# Editing a minibinder against a bacterial Mrr domain protein

The target is a bacterial restriction endonuclease type IV Mrr domain-containing protein.

Target sequence: MVSAIHDFFRERPHDFERCAASLARMLIPDIVGVDVTRPSRDGGRDAIGRMKIGRGHSAVLVDFALEAKCYGLGNSVGVREMSRLISRLRHRQFGILVTTSFVDSQAYREIKEDQHPIVVVSAIDIVDILKSHGHGDVDDVRRWLVTEFRNA

Starting binder: QNFTEEEAERFLEGAEKYEEAFLQDPELLASVLEIVVESDKLFEIVEYLAKHNEEFRKMLRRIIERLLERSPEHARLAAGFLFLVDAYDRANQ

Folding the sequences together gives this model.
Amino acid sequence: MVSAIHDFFRERPHDFERCAASLARMLIPDIVGVDVTRPSRDGGRDAIGRMKIGRGHSAVLVDFALEAKCYGLGNSVGVREMSRLISRLRHRQFGILVTTSFVDSQAYREIKEDQHPIVVVSAIDIVDILKSHGHGDVDDVRRWLVTEFRNA
Amino acid sequence: QNFTEEEAERFLEGAEKYEEAFLQDPELLASVLEIVVESDKLFEIVEYLAKHNEEFRKMLRRIIERLLERSPEHARLAAGFLFLVDAYDRANQ
């Protein structure tokens, strides 16, 4: 399941940000939007979003940063990726990391110990999200990828 | 790796040259760190140096702690770099 996602974006890892935004919206229905089109200094893209807290006229919007890493399972997300996400939070209330791999034990421990406001969506979480949204096997996931993210 | 060893060495030399300016001018440091965090290449250089060069890591900690002390509005920017140096200090104990 996750390997199908990794394979689909292998030659286009910056395009994985759109997939990551969709997964985040599946996980957090109160996300009102994710902007994956912002340029970065090196020609990549910064992803940011907003989430609604509360209902009706008293609801507030909180900002978050989104980091997307399309790695194989042999390549974990580490201190480098997490430190950069923390620095990019700026005025935002929290961050979301989405990866087709996992966060290594050192980085994960330090995020928890220092109470950084980062939601981790790893390979295991992606499987759970997709299954709960009607994409129960690899063929369902492949159809979803082709339908939603094919550009050519 | 998006950089050469020569690029990392030039970055290190520049950081050493400007360390005192960063300590005296937190807004200058913040502007430079914003450029670093928005550049894949520059961020990889900083991470590489923090991981493999203890003297650079100590210098980075000094300028980051000064930034936190003097410019609370840059706290999140500083916290990410502090996370980086803390993680590599622990890994080397």
């Amino acid at each position: 399941m996750v390997s199908a996602i990794h394979d689909f974006f292998r030659e286009r890892p910056h395009d994985f940000e759109r997939c990551a935004a969709s997964l985040a919206r599946m996980l957090i229905p109160d996300i009102v939007g994710v902007d994956v089109t912002r340029p970065s200094r090196d020609g990549g893209r910064d992803a940011i979003g907003r989430m609604k807290i509360g209902r009706g006229h008293s609801a507030v919007l909180v900002d978050f940063a989104l980091e997307a890493k399309c790695y194989g399972l042999g390549n974990s997300v580490g201190v480098r990726e997490m430190s950069r996400l923390i620095s990019r939070l700026r005025h935002r209330q929290f961050g979301i990391l989405v990866t087709t791999s996992f966060v290594d034990s050192q980085a994960y421990r330090e995020i928890k110990e220092d109470q950084h406001p980062i939601v981790v969506v790893s390979a295991i979480d992606i499987v759970d999200i997709l299954k709960s949204h009607g994409h129960g096997d690899v063929d369902d996931v492949r159809r979803w990828l082709v339908t939603e993210f094919r550009n050519a | 790796q998006n950089f050469t060893e020569e690029e990392a060495e030039r970055f290190l030399e520049g950081a050493e040259k400007y360390e005192e300016a960063f300590l005296q001018d937190p807004e200058l440091l913040a502007s430079v760190l914003e450029i670093v965090v928005e550049s894949d290449k520059l961020f990889e250089i900083v991470e590489y140096l923090a991981k493999h060069n203890e003297e650079f890591r100590k210098m980075l900690r000094r300028i980051i702690e000064r930034l936190l002390e003097r410019s609370p509005e840059h706290a999140r920017l500083a916290a990410g770099f502090l996370f980086l140096v803390d993680a590599y200090d622990r890994a080397n104990q």

All structures and binding effects here are computed predictions, not measurements.

## Trial 1

Problem: What happens with valine in place of Ala79 and glutamate in place of Gly80? In the starting binder, our first reference, both graze target Ile86, and Gly80 also brushes target Ser83 and Ser87.

Solution: The pair is strongly disfavored by the calculation, which finds no reliable binding arrangement. Glycine has no side chain, so glutamate may crowd the target helix, though valine could contribute.

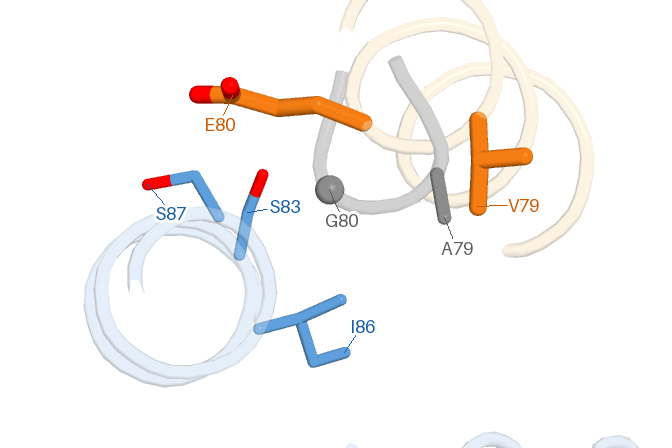
Binder Glu80 and Val79 near target Ser83, Ile86 and Ser87, with old side chains gray, new ones orange and target residues blue. These views use one predicted model apiece and draw its polar contacts as dashes; a bond that most other predictions lack is treated as absent in the text.

## Trial 2

Problem: How does the binder fare with leucine in place of Ser39 and alanine in place of Phe83? Ser39 hydrogen-bonds to target Asp42. Phe83 rests against target Val79, Met82, Ser83, Ile86, Glu110, Ile111 and His116.

Solution: It ranks lower, and its placement becomes uncertain. Leucine cannot make serine's side-chain hydrogen bond, and alanine cannot fill the ring's largely hydrophobic site. Either loss could be responsible.

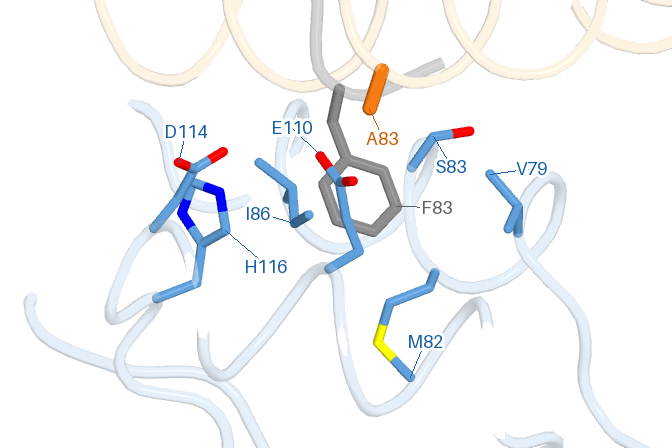
Alanine in place of binder Phe83, near target Val79, Met82 and Ile86.

## Trial 3

Problem: What about aspartate in place of Glu38 and isoleucine in place of Phe43? Glu38 forms salt bridges with target Arg88 and Arg90 and a backbone hydrogen bond with target Arg41, but sits near the like-charged target Asp46. Phe43 lies against target Arg80, Ser83 and Arg84.

Solution: The ranking is essentially unchanged. On the target, Asp38 keeps only Arg88 and Ile43 only Arg80. Binder Glu47 takes over Glu44's salt bridge to target Arg80 and hydrogen-bonds to its backbone, perhaps offsetting the losses.

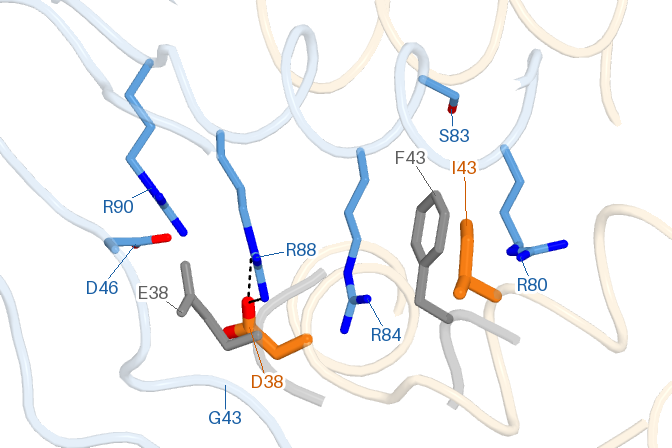
Binder Asp38 and Ile43 with target Arg80, Arg84, Arg88 and Arg90.

## Trial 4

Problem: What follows from asparagine in place of Asp40 and tyrosine in place of Leu77? Asp40 forms a salt bridge with target Arg84 and a backbone hydrogen bond with target Asp42, despite their shared charge. Leu77's backbone hydrogen-bonds to target Ser87.

Solution: The predicted effect is negative, and no dependable complex emerges. Removing the charge facing target Arg84 is a plausible cause, as is tyrosine's bulk.

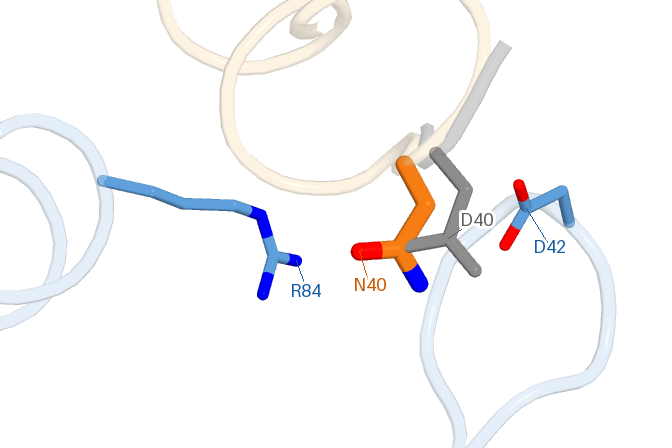
Asparagine in place of binder Asp40, beside target Asp42 and Arg84.

## Trial 5

Problem: What is the effect of histidine in place of Gly80 and tyrosine in place of Arg90? Gly80 skims the target helix, while binder Arg90 forms a salt bridge with target Glu110.

Solution: The modelled interface deteriorates sharply, leaving the binder's position unresolved. Histidine may not fit where glycine sat, and tyrosine lacks the positive charge that complements target Glu110.

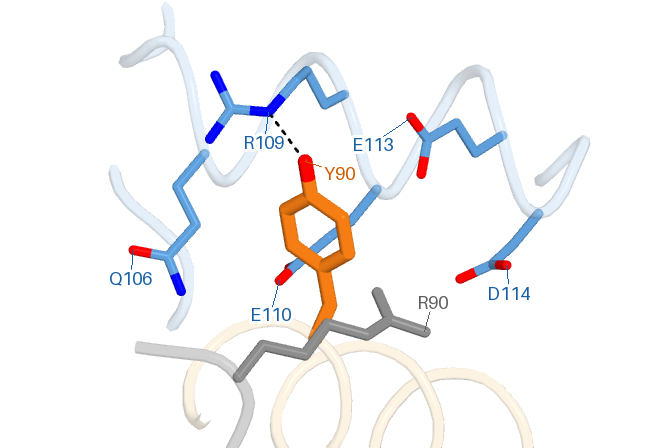
Tyrosine in place of binder Arg90, near target Glu110, Glu113 and Asp114.

## Trial 6

Problem: How do glutamate in place of Arg76 and arginine in place of Phe83 fare? Arg76 leans on target Leu89 and Arg90 and hydrogen-bonds to the backbone of target Arg92. Phe83 fills the site around target Met82 and Ile86.

Solution: This variant ranks far lower, without a trustworthy docking. Partly burying a charge among hydrophobic side chains is probably costly, although the charge reversal at position 76 may also matter.

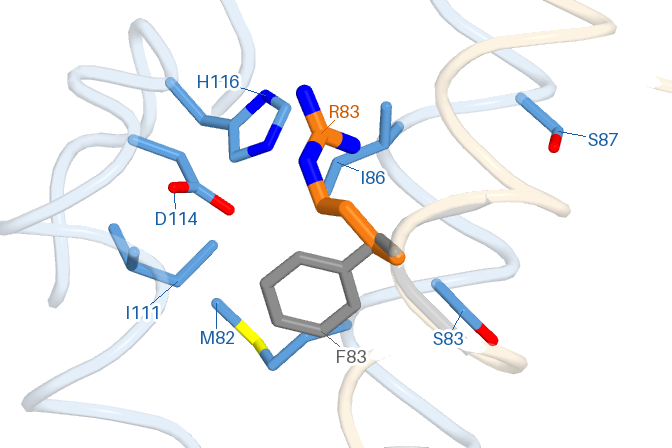
Arginine in place of binder Phe83, overlaid on the reference pose near target Met82, Ile86 and Ile111.

## Trial 7

Problem: What comes of tyrosine in place of Gly80 and tryptophan in place of Ala91? Gly80 lies by target Ser83, Ile86 and Ser87, and Ala91 only grazes target Gln106.

Solution: The predicted effect is strongly negative, and the model cannot place the binder with confidence. Acidic and aromatic replacements for Gly80 have all accompanied large drops. That suggests a lack of room, though each came with another edit.

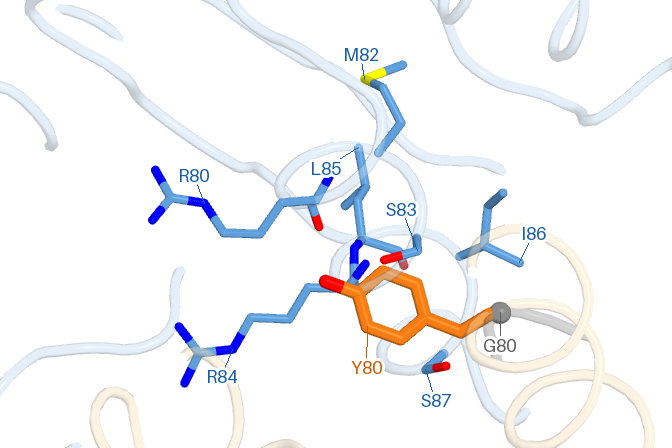
Tyrosine in place of binder Gly80, overlaid on the reference pose near target Ser83, Ile86 and Ser87.

## Trial 8

Problem: What happens with aspartate in place of Glu34 and phenylalanine in place of Tyr88? Glu34 forms a salt bridge with target Arg90, and Tyr88 lightly touches target Val79.

Solution: The calculation has no real preference. Asp34 keeps the salt bridge, Phe88 makes no lasting target contact, and binder Val37 gains contact with target Ser87. A shorter acid apparently suffices at position 34.

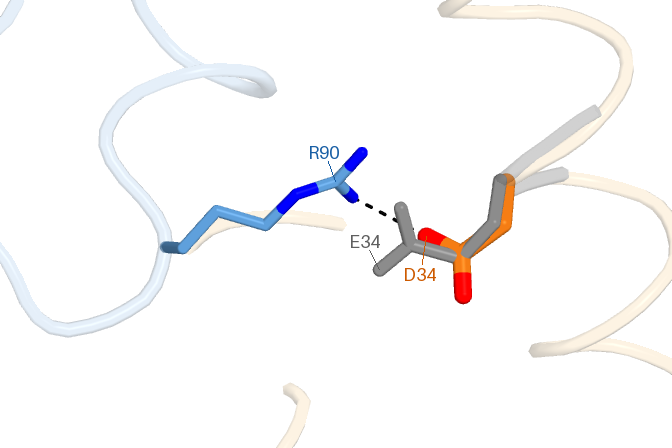
Aspartate in place of binder Glu34, facing target Arg90.

## Trial 9

Problem: What about aspartate in place of Glu38 together with arginine in place of Ser39? Glu38 pairs with target Arg88 and Arg90, while Ser39 hydrogen-bonds to target Asp42.

Solution: The variant is heavily disfavored and has no convincing bound arrangement. Asp38 was tolerated in trial 3, so suspicion falls on Arg39. As with leucine earlier, a larger side chain may not fit this loop position.

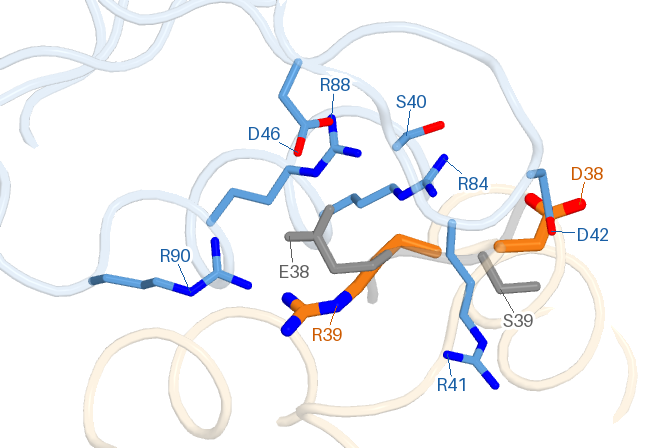
Binder Asp38 and Arg39, overlaid on the reference pose near target Arg41, Asp42 and Arg88.

## Trial 10

Problem: How does the binder respond to glycine in place of Asp40 and phenylalanine in place of Arg90? Asp40 forms a salt bridge with target Arg84, and binder Arg90 with target Glu110.

Solution: It ranks lower, with its pose in doubt. Neither replacement can form a salt bridge, which may explain the decline, but their shares cannot be separated.

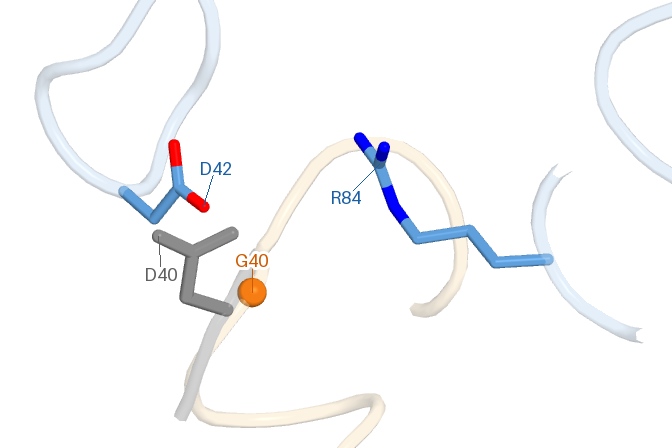
Glycine in place of binder Asp40, near target Asp42 and Arg84.

## Trial 11

Problem: What follows from glutamate in place of Leu12 and lysine in place of Ala79? Leu12 has no regular target contact, and Ala79 just reaches target Ile86.

Solution: The predicted effect is neutral. Glu12 stays off the interface, and Lys79 still only brushes target Ile86. Position 79 appears to have room, which points toward the Gly80 edit as the trouble in trial 1.

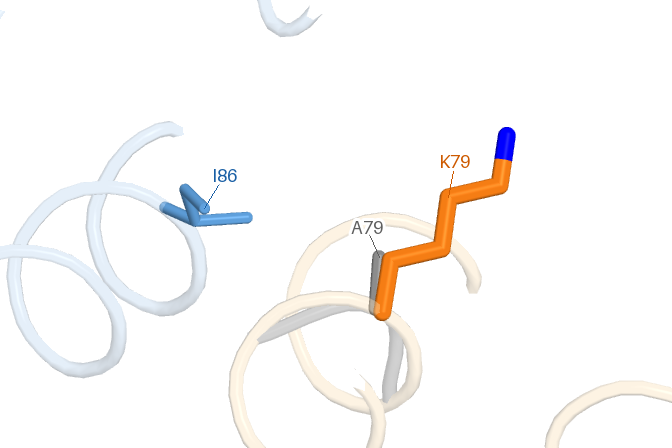
Lysine in place of binder Ala79, beside target Ile86.

## Trial 12

Problem: What is the effect of methionine in place of Phe43 and proline in place of Arg76? Phe43 contacts target Arg80, Ser83 and Arg84, while Arg76 contacts target Leu89, Arg90 and Arg92.

Solution: The modelled interface holds about level. On the target, Met43 retains Arg80 and Pro76 retains Arg90. Binder Leu77 loses its hydrogen bond, and Glu47 again takes over Glu44's salt bridge. Arg76 seems dispensable here, making the Phe83 edit the likelier cause in trial 6.

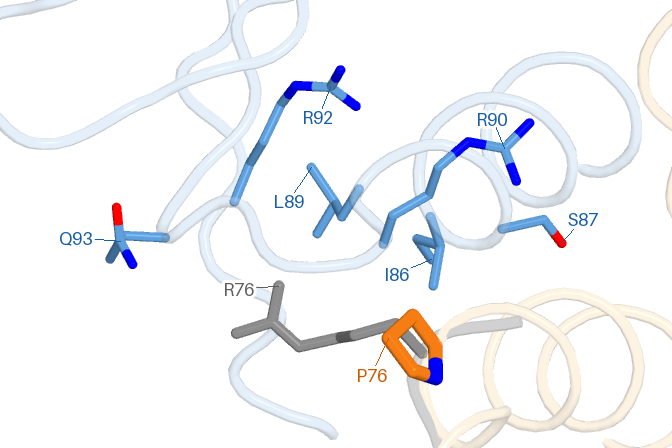
Proline in place of binder Arg76, near target Leu89, Arg90 and Arg92.

## Trial 13

Problem: How do valine in place of Glu47 and methionine in place of Leu84 fare? Glu47 rests against target Arg80 without a salt bridge, and Leu84 against target Ser83.

Solution: The pair is favored by the calculation and becomes the reference. Both residues keep their partners, while binder Phe43 loses contact with target Ser83. Flexible methionine may fit more comfortably, but the contacts do not explain the gain.

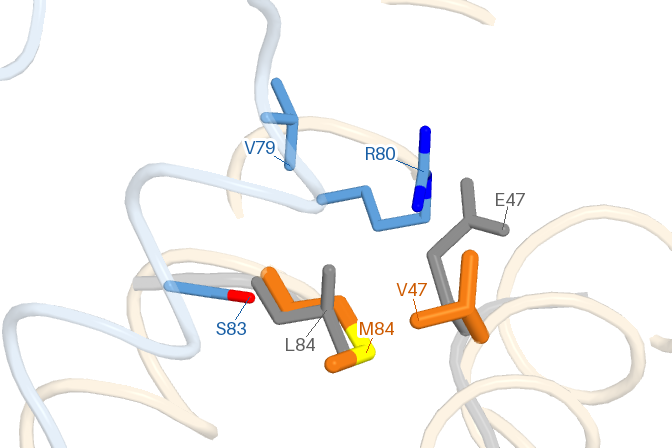
Binder Met84 and Val47 with target Val79, Arg80 and Ser83.

## Trial 14

Problem: What comes of asparagine in place of Glu34 and glutamate in place of Asp40? The old residues form salt bridges with target Arg90 and Arg84, respectively.

Solution: The modelled interface deteriorates. Asn34 offers target Arg90 only a hydrogen bond. Glu40 stays beside target Asp42 but loses the salt bridge, and binder Glu38 loses its own to target Arg88. Weaker charge pairing is the likely reason, and length may matter as well as charge at position 40.

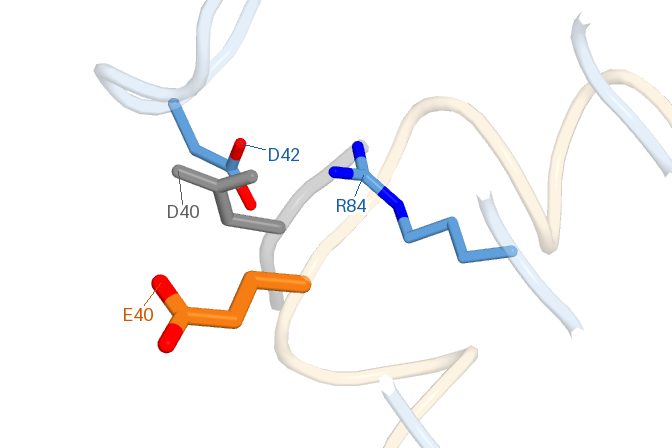
Glutamate in place of binder Asp40, with target Asp42 and Arg84.

## Trial 15

Problem: What happens with isoleucine in place of Val37 and asparagine in place of Glu44? Val37 lies against target Arg84 and Arg88, with a backbone hydrogen bond to the former. In the current reference, Glu44 only grazes target Arg80.

Solution: The predicted effect is positive, and both edits carry forward. Ile37 keeps the hydrogen bond and nestles against target Ser87 and Arg88, while Asn44 hydrogen-bonds to target Arg80. Either the extra nonpolar bulk or the new polar contact could be helping.

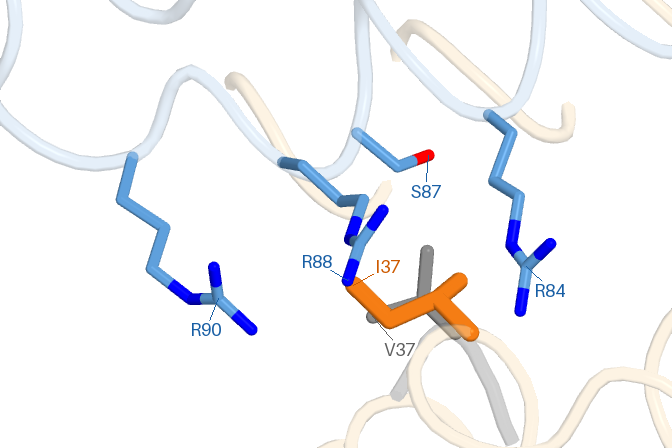
Isoleucine in place of binder Val37, near target Arg84, Ser87 and Arg88.

## Trial 16

Problem: What about isoleucine in place of Phe43 and tryptophan in place of Tyr88? Phe43 now sits against target Arg80 and Arg84, and Tyr88 against target Val79.

Solution: The design ranks far lower. Yet both positions keep their partners, binder Gly80 gains a backbone hydrogen bond to target Ser83, and binder Arg90 adds salt bridges to target Glu113 and Asp114. These contacts do not account for the drop. Tryptophan's bulk is a suspect, since Ile43 was tolerated earlier, albeit in a different background.

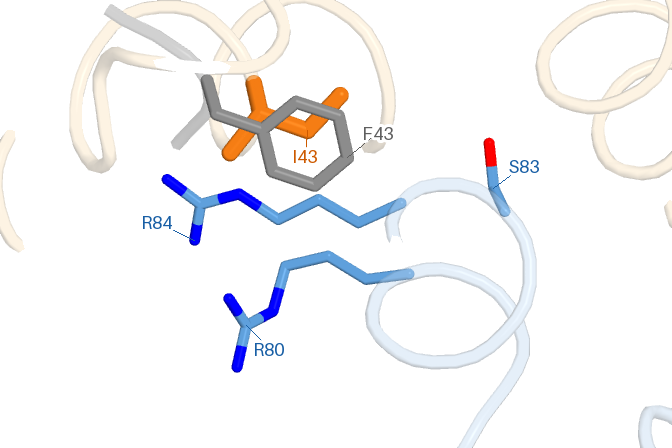
Isoleucine in place of binder Phe43, near target Arg80, Ser83 and Arg84.

## Trial 17

Problem: What follows from tyrosine in place of Leu68 and methionine in place of Ala87? Leu68 makes no lasting target contact. Ala87 touches target Val79, and its backbone hydrogen-bonds to target Gln106.

Solution: The modelled interface improves, and this becomes the reference. Met87 gives up the hydrogen bond but spreads across target Val79, Gln106 and Glu110. Binder Phe83 trades target His116 for Ala107, and binder Asp86 approaches the like-charged target Glu110. Broader packing by methionine is the likeliest reason, though Tyr68, still off the interface, could act indirectly.

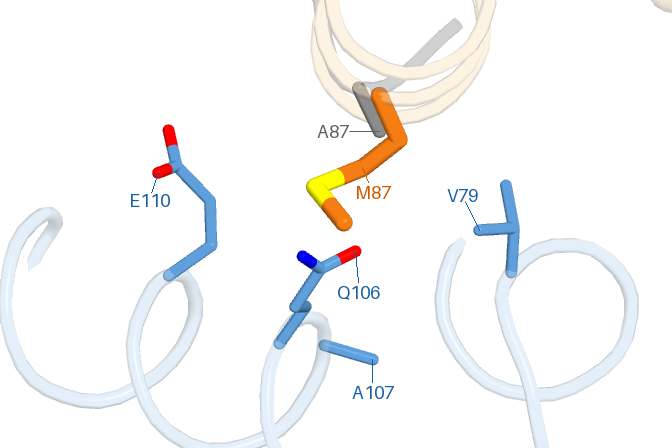
Methionine in place of binder Ala87, with target Val79, Gln106, Ala107 and Glu110.

## The best design

The design from trial 17 is the best overall, combining Ile37, Asn44, Val47, Tyr68, Met84 and Met87. It ranks far higher than the start, and its interface is predicted with confidence.

Final binder: QNFTEEEAERFLEGAEKYEEAFLQDPELLASVLEIVIESDKLFNIVVYLAKHNEEFRKMLRRIIERLYERSPEHARLAAGFLFMVDMYDRANQ

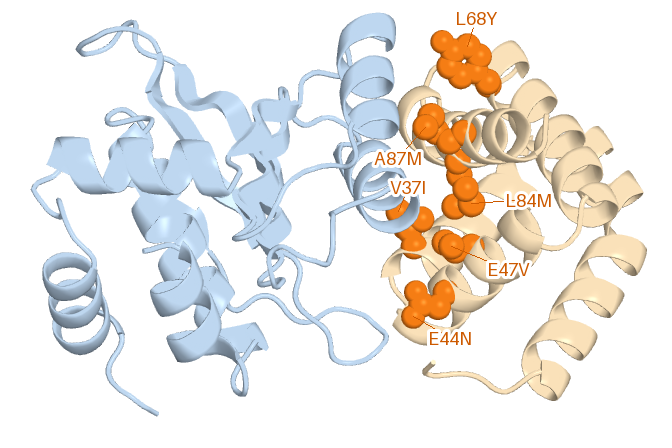
The final complex, with the target pale blue, the binder pale orange and the changed side chains as orange spheres.

## What this target wants

Because edits came in pairs, lessons about single positions are inferences.

The predictions favor a hydrophobic center, with binder Phe83 against target Met82, Ile86 and Ile111, and binder Met84 and Met87 around target Val79. Nearby, they favor leaving binder Gly80 free of a side chain.

They also favor complementary charges: binder Glu34 and Glu38 facing target Arg90, with Glu38 also reaching target Arg88; binder Asp40 facing target Arg84; and binder Arg90 facing target Glu110. Nonpolar residues can suit the target's arginines too, as binder Ile37 does at Arg88 and binder Phe43 and Val47 do at Arg80.

On the binder, the calculations argue against enlarging Gly80 or Ser39, shrinking or charging Phe83, replacing Asp40, making Arg90 aromatic and, more tentatively, putting tryptophan at position 88.